Editing a nanobody against a Rhodospirillales dehydratase

The binder covers a patch of strands and adjoining loops on its target, a protein dehydratase from Rhodospirillales. The strands present mostly hydrophobic side chains alongside a lysine and an arginine, while the loops supply a proline-glycine turn and an acidic tail. All structures and outcomes described here are computed predictions, and none comes from an experiment.

Target sequence: MGQTVSKEAYLAMQGEEMAAGSWFHIDQARINQFADATGDHQFIHVDTERAAATPFGTTIAHGFLSLSLLPHLNAEISVKPENVAMQINYGLNKVRFINPVKVGSDVRVRNKILSIEEKGPGRLLITTEVTMDIKGEERPAFIAETLTMTVLEDG

Starting binder sequence: QVQLVESGGGLVRPGGSLRLSCAASGSSLSNYIMGWYRQAPGKQRELVARILIDNRQYYADSVKGRFTISRDNAKNAVYLQMNSLKPEDTAVYYCNAQNVFDDDDYYWGQGTQVTVSS

Structure prediction before any mutation:
Amino acid sequence: MGQTVSKEAYLAMQGEEMAAGSWFHIDQARINQFADATGDHQFIHVDTERAAATPFGTTIAHGFLSLSLLPHLNAEISVKPENVAMQINYGLNKVRFINPVKVGSDVRVRNKILSIEEKGPGRLLITTEVTMDIKGEERPAFIAETLTMTVLEDG
Amino acid sequence: QVQLVESGGGLVRPGGSLRLSCAASGSSLSNYIMGWYRQAPGKQRELVARILIDNRQYYADSVKGRFTISRDNAKNAVYLQMNSLKPEDTAVYYCNAQNVFDDDDYYWGQGTQVTVSS
């Protein structure tokens, strides 16, 4: 679903906000798979009976599960330049987890390109503000400032 | 700090071959995207070839089939084999290194002259 544009058009998108992505459902099976993958089986994530007794009233997704969905969720709304050789999740400047994502919630992402910097020929550093909404909630799941390194075939 | 030193340039007749070398000091090149660029008088510097850290290679259309980029991490060096040289290949050739994991860590060599002439 993503879009490809010329390098010149891409550089001009600095400051642009993308349309919000589609809603994505978070179920217990996904949370359990993430727990298995990471070893984080804290009861609040995986034990429905004990979690029900907490102020949350149910299990919640790991904050890092929510963050880890970004490559998948961003693909729908992303814009990239022509002739990309590789894209690297370079890092984050900051991330703040704000609102827990309860099992059964729907989430989506919204992106705003803060900057696009050329770091050597054909190598772009993109800083993006990413907000993950929770359907029906005013407070987002998280806000992050992500860094993507995009390497072009023709520098 | 990485220093890049190109060598192997010179004068060659059309149809001839040259092998350029780019030797690095100061750091291992294993995390670097390496490239050869060239600049003819009055023209902008242009890509000739790139080699990624996974050894995928990309070439300018004008040199495909004639030039081959390669790297030897043990020798901390990158090479450009130039075959079937044409007068339009005349330029100063520059080596470039870009650290995949550090956006501020990229370097240029000083260049080596290649002249293709009768």
């Amino acid at each position: 679903m993503g879009q490809t544009v010329s390098k010149e058009a891409y550089l001009a998108m600095q400051g642009e906000e993308m349309a919000a992505g589609s809603w994505f459902h978070i179920d217990q099976a996904r949370i359990n798979q993430f727990a298995d993958a990471t070893g984080d089986h804290q009861f609040i994530h995986v034990d429905t009976e004990r979690a029900a007794a907490t102020p949350f009233g149910t299990t919640i997704a790991h904050g890092f599960l929510s963050l880890s969905l970004l490559p998948h969720l961003n693909a729908e709304i992303s814009v990239k330049p022509e002739n990309v050789a590789m894209q690297i999740n370079y890092g984050l400047n900051k991330v703040r987890f704000i609102n827990p994502v309860k099992v059964g919630s729907d989430v989506r992402v919204r992106n705003k390109i803060l900057s696009i910097e050329e770091k050597g020929p054909g190598r772009l550093l993109i800083t993006t503000e990413v907000t993950m909404d929770i359907k029906g909630e005013e407070r987002p799941a998280f806000i992050a400032e992500t860094l993507t390194m995009t390497v072009l075939e023709d520098g | 700090q990485v220093q890049l030193v190109e060598s192997g340039g010179g004068l060659v007749r059309p149809g001839g071959s040259l092998r350029l070398s780019c030797a690095a000091s100061g750091s291992s090149l294993s995390n670097y995207i390496m490239g050869w660029y060239r600049q003819a008088p009055g023209k902008q510097r242009e890509l000739v070839a790139r080699i990624l850290i996974d050894n995928r290679q990309y070439y300018a259309d004008s040199v495909k089939g004639r030039f081959t980029i390669s790297r030897d991490n043990a020798k901390n060096a990158v090479y450009l084999q130039m075959n079937s040289l044409k007068p339009e290949d005349t330029a100063v050739y520059y080596c470039n290194a870009q650290n995949v994991f550090d956006d501020d860590d990229y370097y240029w060599g000083q260049g080596t002259q290649v002249t293709v002439s009768s």

The binder is a nanobody of 118 residues, numbered sequentially along the chain rather than by an antibody scheme. Its CDR3 loop lies against target Ile88, Tyr90, Lys119 and Arg123, CDR2 reaches Ala85 and Glu153, and CDR1 meets Val151. Framework residues Tyr37 and Trp108 rest on target Pro121. Each trial alters the best design so far.

1. In a word, the prediction for Tyr106Gln is worse, and by a wide margin. In CDR3, the tyrosine ring lies against target Lys119 and Gly120. With glutamine, the complex cannot be modelled reliably, so there are no new contacts to compare. Glutamine may offer too little to replace the ring's broad surface, and the starting design stands.

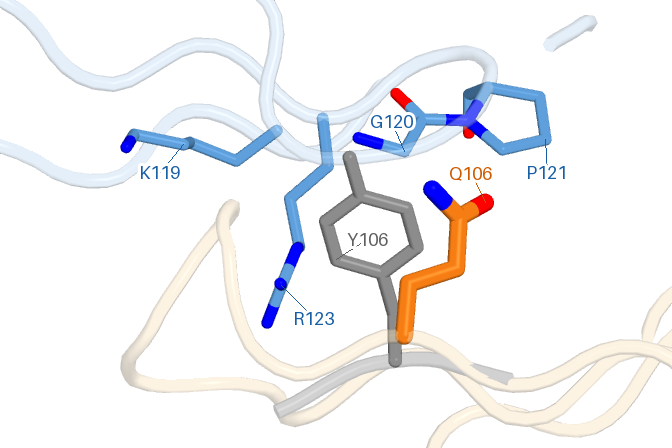
Tyr106Gln is shown with the variant laid onto the earlier pose, the old side chain gray, the new one orange, and target Lys119, Gly120, Pro121 and Arg123 blue. Dashes in these pictures mark polar contacts in a single prediction; a bond that most other predictions lack is treated as absent in the text.

2. The predicted outcome of Asn99Met for engagement of the target is a large loss. This CDR3 asparagine hydrogen-bonds to target Arg123 through its backbone, and the variant yields no dependable binding pose. Methionine has the same backbone atoms, so its longer, nonpolar side chain may disturb the loop shape that presents them. Asn99 stays.

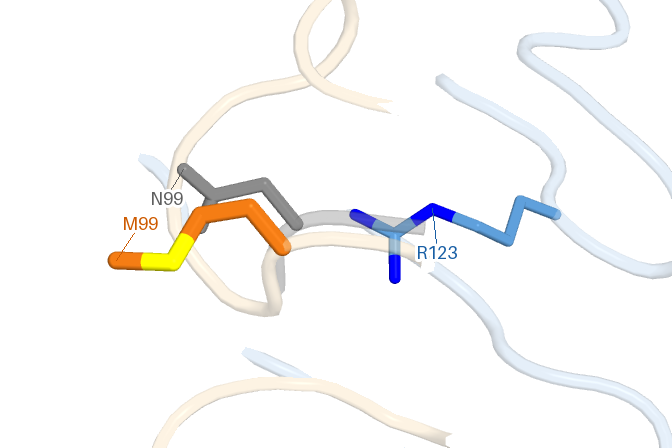
Asn99Met is shown beside target Arg123.

3. For the binder in complex with the target, Asp103Ala is predicted to enhance affinity. The CDR3 aspartate forms a salt bridge with target Lys119, a side-chain hydrogen bond to Tyr90, and close contacts with Leu125 and Met149. Alanine gives these up, but still touches Tyr90 and Lys119 and keeps the backbone hydrogen bonds to Tyr90 and Arg123. Binder Asp102 loses its backbone bond to Arg123. A likely explanation is that stripping water from a carboxylate in this partly hydrophobic site costs more than its interactions repay. Ala103 is carried forward.

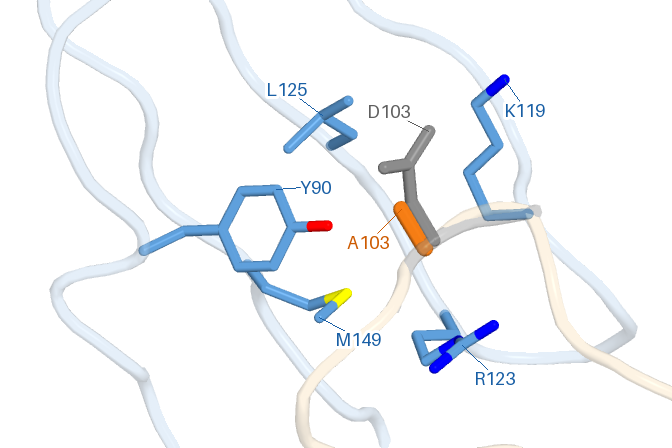
Asp103Ala is shown among target Tyr90, Lys119, Arg123, Leu125 and Met149.

4. Predicted affinity is essentially unaltered by Asn99Asp. Aspartate keeps the backbone hydrogen bond to target Arg123 and nearly matches asparagine in shape. Taken with the methionine result, this suggests that a short, polar side chain suits the position and that charge matters little. The edit is not kept.

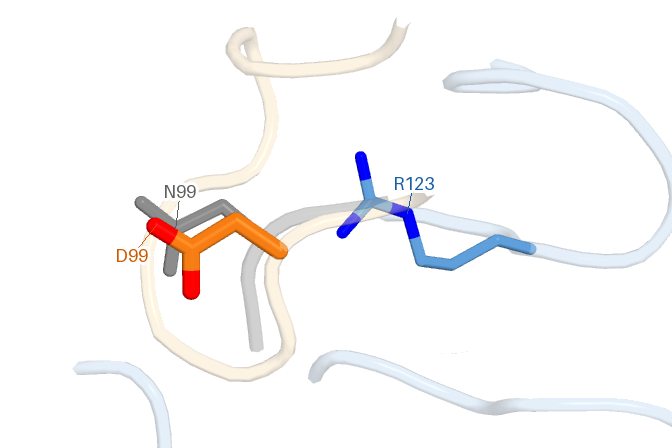
Asn99Asp is shown beside target Arg123.

5. Compared with the best design so far, the binder carrying Asp105Gly shows a gain in predicted affinity. This CDR3 position only grazes target Arg123, before and after. Elsewhere, binder Asp102 recovers its backbone bond to Arg123, and framework Leu47 gains contact with target Gly155. The benefit is probably indirect, since glycine allows backbone angles that could help the loop settle. Gly105 is carried forward.

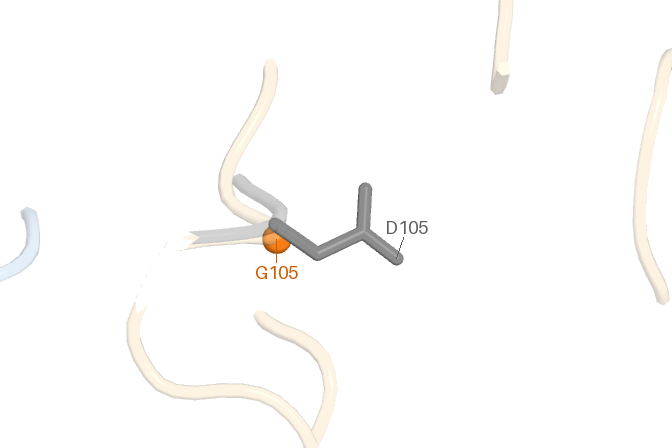
Asp105Gly is shown with no target residue near enough to be drawn.

6. Leu52Met is, in a word, better in the prediction. The CDR2 leucine just brushes target Ala85 and Met86, whereas methionine sits firmly against Ala85 and Val151. Its longer, unbranched chain appears to reach a hydrophobic surface that leucine falls short of. Met52 is carried forward.

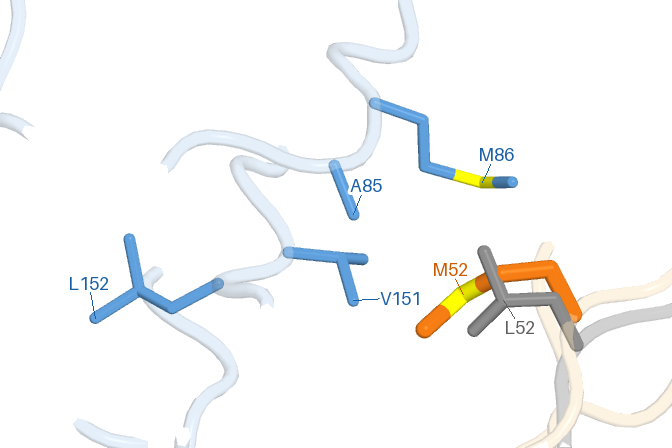
Leu52Met is shown with target Ala85, Met86, Val151 and Leu152.

7. Tyr106Asp brings no real change in predicted engagement of the target. The ring's contact with target Lys119 and Gly120 gives way to glancing contact with Gly120, Pro121 and Arg123, while binder Ile53 closes onto target Met86. The ring is therefore dispensable in this design. Nearby positive charge may favor aspartate over the glutamine tried earlier, although no salt bridge forms here and the rest of the binder has also changed. Tyr106 stays.

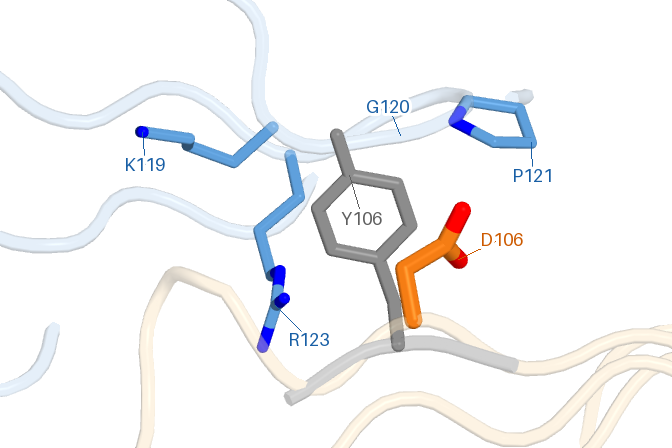
Tyr106Asp is shown with target Lys119, Gly120, Pro121 and Arg123.

8. In the modelled complex, Ile53Pro is an affinity-neutral change. Both residues make only light contact with target Met86. Proline constrains the backbone, but this peripheral CDR2 position seems to accommodate it. Ile53 stays.

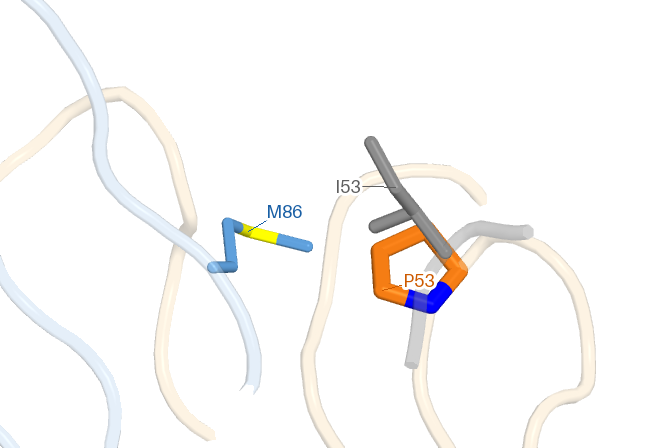
Ile53Pro is shown beside target Met86.

9. Predicted affinity is severely compromised by Arg56Tyr. The CDR2 arginine hydrogen-bonds to the backbone of target Ala85, and with tyrosine no trustworthy pose emerges. Arginine carries its hydrogen-bond donors on a long, flexible chain, an arrangement that a rigid ring probably cannot imitate. Arg56 stays.

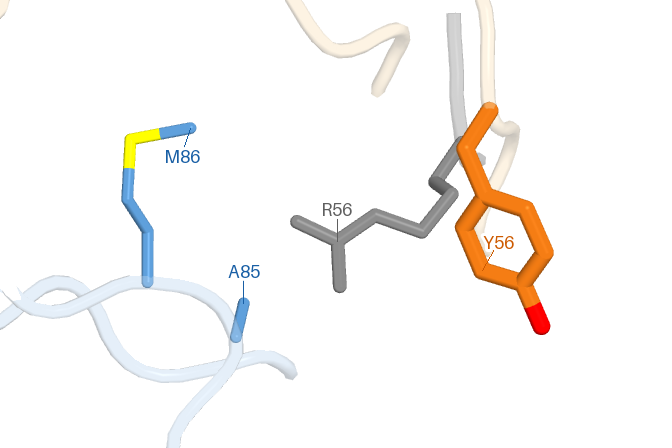
Arg56Tyr is shown with target Ala85 and Met86.

10. Against the best design so far, the binder carrying Ala103Gly shows a loss of predicted affinity. The backbone bonds to target Tyr90 and Arg123 survive, but the contacts that alanine now makes with Tyr90, Lys119 and Met149 disappear. Binder Val100 also leaves target Ile88, and binder Asp102 loses its bond to Arg123. The methyl group seems to fill a small space and steady the loop, so Ala103 stays.

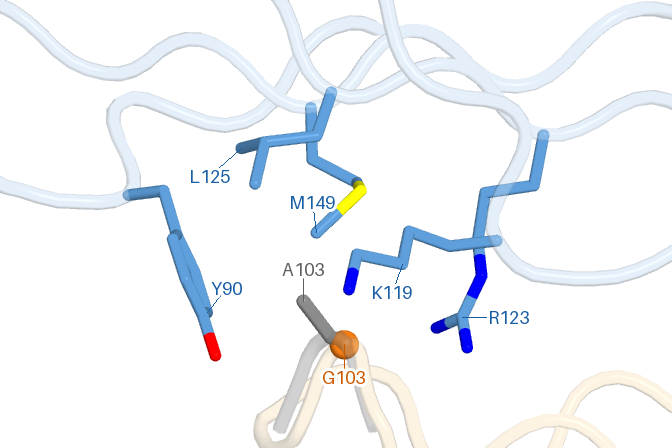
Ala103Gly is shown among target Tyr90, Lys119, Arg123, Leu125 and Met149.

11. Taken together, Ile33Val, Gln57Ala, Gln98Gly and Tyr106Asp earn a one-word prediction: better. In CDR1, valine keeps isoleucine's contact with target Val151, and CDR2 position 57 has no persistent target contact in either form. In CDR3, Gly98 gives up glutamine's hydrogen bond to the backbone of target Pro121 and most of its contact with Arg123. Asp106 trades the ring's contact with Lys119 and Gly120 for a salt bridge to Arg123. Elsewhere, binder Arg50 gains a hydrogen bond to the backbone of target Glu153 and contact with Asp154, binder Ile53 meets target Met86, and binder Asp102 loses its bond to Arg123. Removing the glutamine may make room for the salt bridge, which Tyr106Asp alone does not form, but no single edit can be given the credit. All four are carried forward.

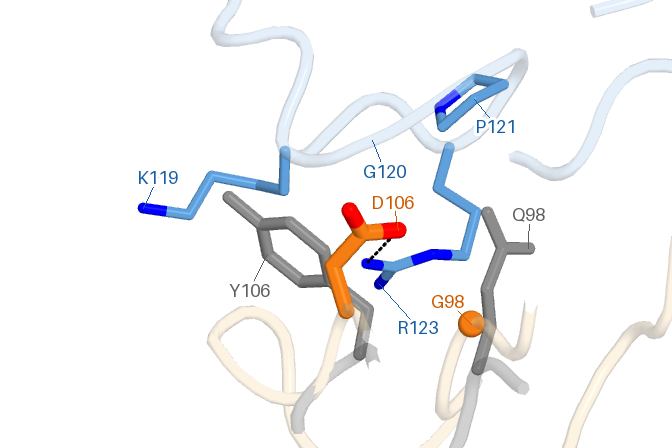
Tyr106Asp and Gln98Gly are shown with target Lys119, Gly120, Pro121 and Arg123.

12. The outcome computed for Ala103Tyr is a large loss of engagement. The ring lies against target Tyr90 and Leu125, but the backbone now bonds to Lys119 in place of Tyr90 and Arg123. Binder Asp104 exchanges its salt bridge with Lys119 for a backbone bond to Arg123. Binder Asp106 gains contact with target Gly120 and Pro121, while binder Asn96 leaves Pro121 and binder Arg50 loses its bond to target Glu153. The bulky ring apparently pushes CDR3 out of register, and Ala103 stays.

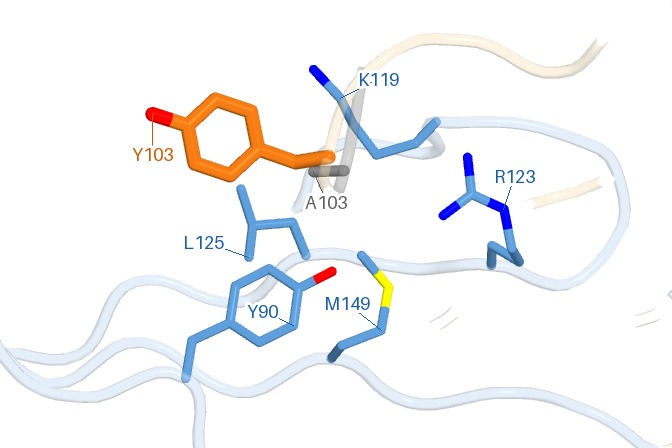
Ala103Tyr is shown among target Tyr90, Lys119, Arg123, Leu125 and Met149.

13. Ala103Phe is predicted to reduce the affinity of the complex sharply. Phenylalanine also meets target Tyr90 and Leu125 and moves the backbone bonding to Lys119. Binder Asp104 again exchanges its salt bridge for a bond to Arg123, and binder Asn96 leaves target Pro121. Since this ring has no hydroxyl, size is the likely problem for both aromatics. The edit is not kept.

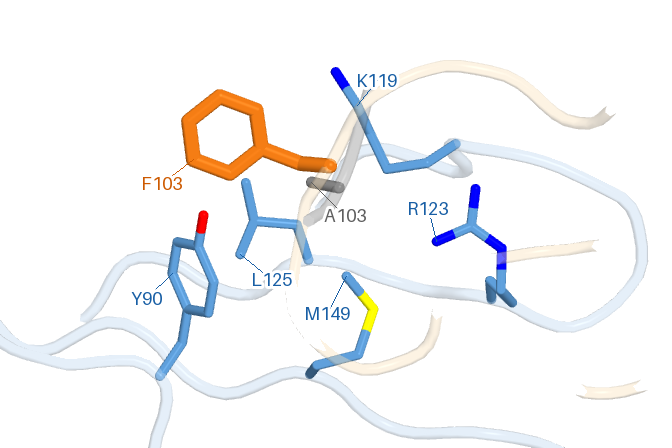
Ala103Phe is shown among target Tyr90, Lys119, Arg123, Leu125 and Met149.

14. With Phe101Ile, predicted affinity is heavily compromised. The CDR3 phenylalanine rests on target Ile88, whereas isoleucine only skims Tyr90. Binder Ala103 loses side-chain contact with target Lys119 and shifts a backbone bond from Arg123 to Lys119. Binder Asp102 and Asp104 bond to Arg123 instead, and binder Asn96 leaves target Pro121. Hydrophobicity alone seems insufficient, and the ring's reach may hold the loop in place. Phe101 stays.

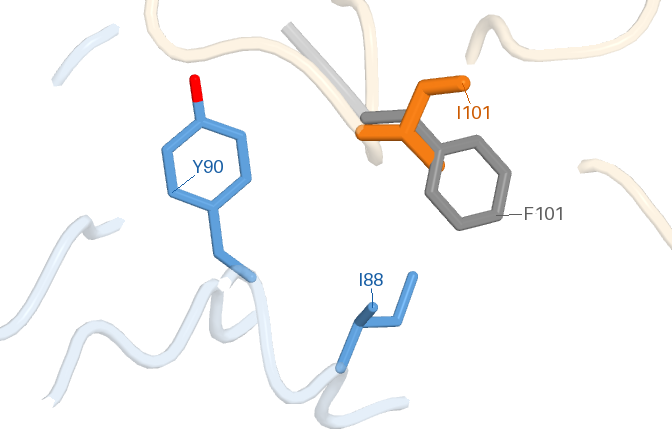
Phe101Ile is shown with target Ile88 and Tyr90.

15. Relative to the best design so far, the binder carrying Tyr58Lys loses predicted affinity. The CDR2 tyrosine lies across target Ala85 and Glu153, whereas lysine touches Asp154. Binder Arg56 leaves the backbone of Ala85 for a salt bridge with Glu153, and binder Val100 gains contact with target Met86. Positive charge might seem to suit the acidic tail, but the new pairing apparently does not repay the lost contacts at Ala85. Tyr58 stays.

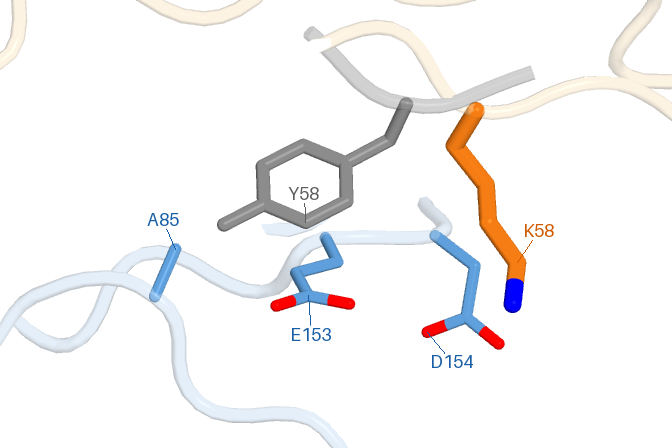
Tyr58Lys is shown with target Ala85, Glu153 and Asp154.

16. Summed up briefly, the prediction for Gly105Tyr is much worse. Where glycine grazes target Arg123, tyrosine leans on Lys119, and binder Ala103 switches a backbone bond from Arg123 to Lys119. Binder Arg50 loses its bond to target Glu153, and binder Asn96 leaves target Pro121. Glycine outperforms both aspartate and tyrosine here, which suggests that the loop needs room or backbone freedom. Gly105 stays.

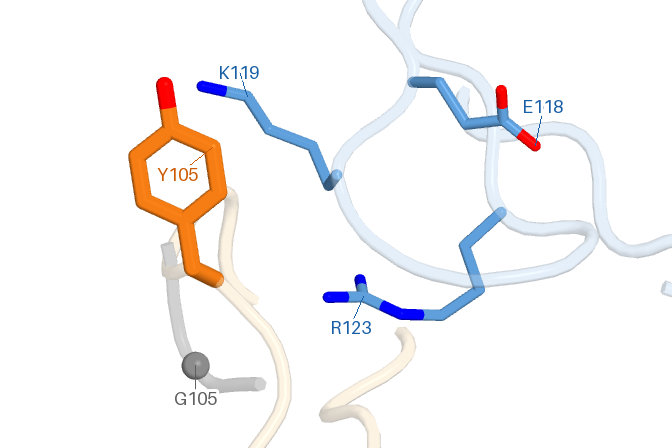
Gly105Tyr is shown with target Glu118, Lys119 and Arg123, with the old binder laid onto the new pose.

17. For engagement of the target, the predicted outcome of Ala103Asp is a large loss. The restored aspartate touches target Tyr90 and Leu125, but its backbone bonds to Tyr90 and Lys119 rather than Tyr90 and Arg123, and its original salt bridge does not return. Binder Asp102 and Asp104 gain backbone bonds to Arg123, and binder Asp106 gains one to Lys119. However, Asp104 loses its salt bridge and binder Asn96 leaves target Pro121. As in trial 3, the site appears to prefer a small, uncharged side chain, and Ala103 stays.

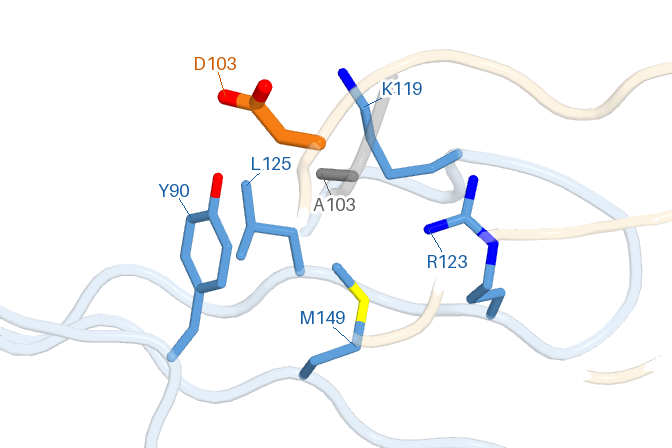
Ala103Asp is shown among target Tyr90, Lys119, Arg123, Leu125 and Met149.

18. Ile53Leu is computed to be affinity-neutral for the complex. Isoleucine's contact with target Met86 becomes marginal with leucine, while binder Asp106 gains contact with target Gly120. As with proline, the result suggests that little depends on this side chain. Ile53 stays.

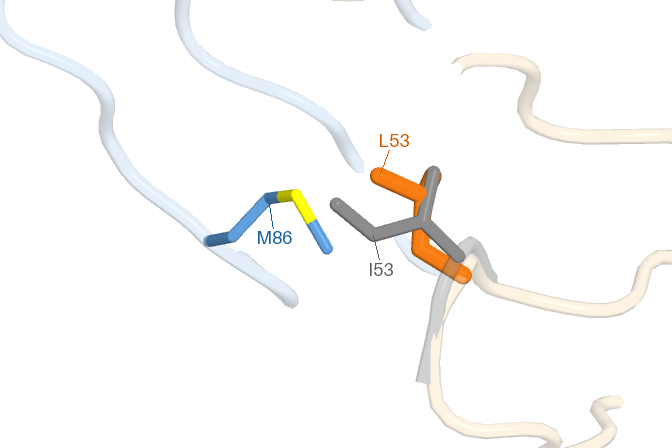
Ile53Leu is shown beside target Met86.

The best design overall is the one from trial 11, carrying Ile33Val, Leu52Met, Gln57Ala, Gln98Gly, Asp103Ala, Asp105Gly and Tyr106Asp. It is predicted to bind far better than the starting design, and its interface is modelled with confidence.

Final binder sequence: QVQLVESGGGLVRPGGSLRLSCAASGSSLSNYVMGWYRQAPGKQRELVARIMIDNRAYYADSVKGRFTISRDNAKNAVYLQMNSLKPEDTAVYYCNAGNVFDADGDYWGQGTQVTVSS

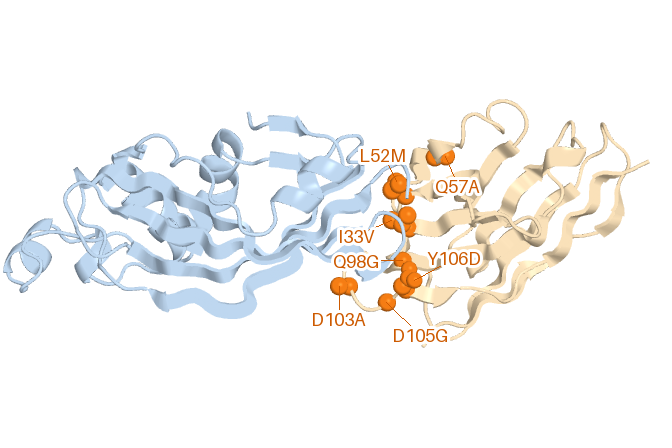
The whole final complex is shown with the target pale blue, the binder pale orange, and the side chains that differ from the start as orange spheres.

Against this target, the predictions favor a CDR3 whose backbone bonds to target Arg123 from position 99 and to Tyr90 and Arg123 from position 103. That arrangement is best served by a short, polar residue at 99, phenylalanine at 101, alanine at 103 and glycine at 105. Binder Asp104 and Asp106 pair with target Lys119 and Arg123, although the gain with Asp106 appears only alongside other edits. In CDR2, the predictions favor methionine at 52 against target Ala85 and Val151, arginine at 56 to reach the Ala85 backbone, and tyrosine at 58 across Ala85 and Glu153, while position 53 tolerates the nonpolar residues tried. Binder Arg50, Tyr37 and Trp108 hold target Pro121 but remain untested by edits. The predictions disfavor a ring, an acid or glycine at 103, bulk at 99 or 105, glutamine at 106, and any new contact gained by shifting CDR3 out of register.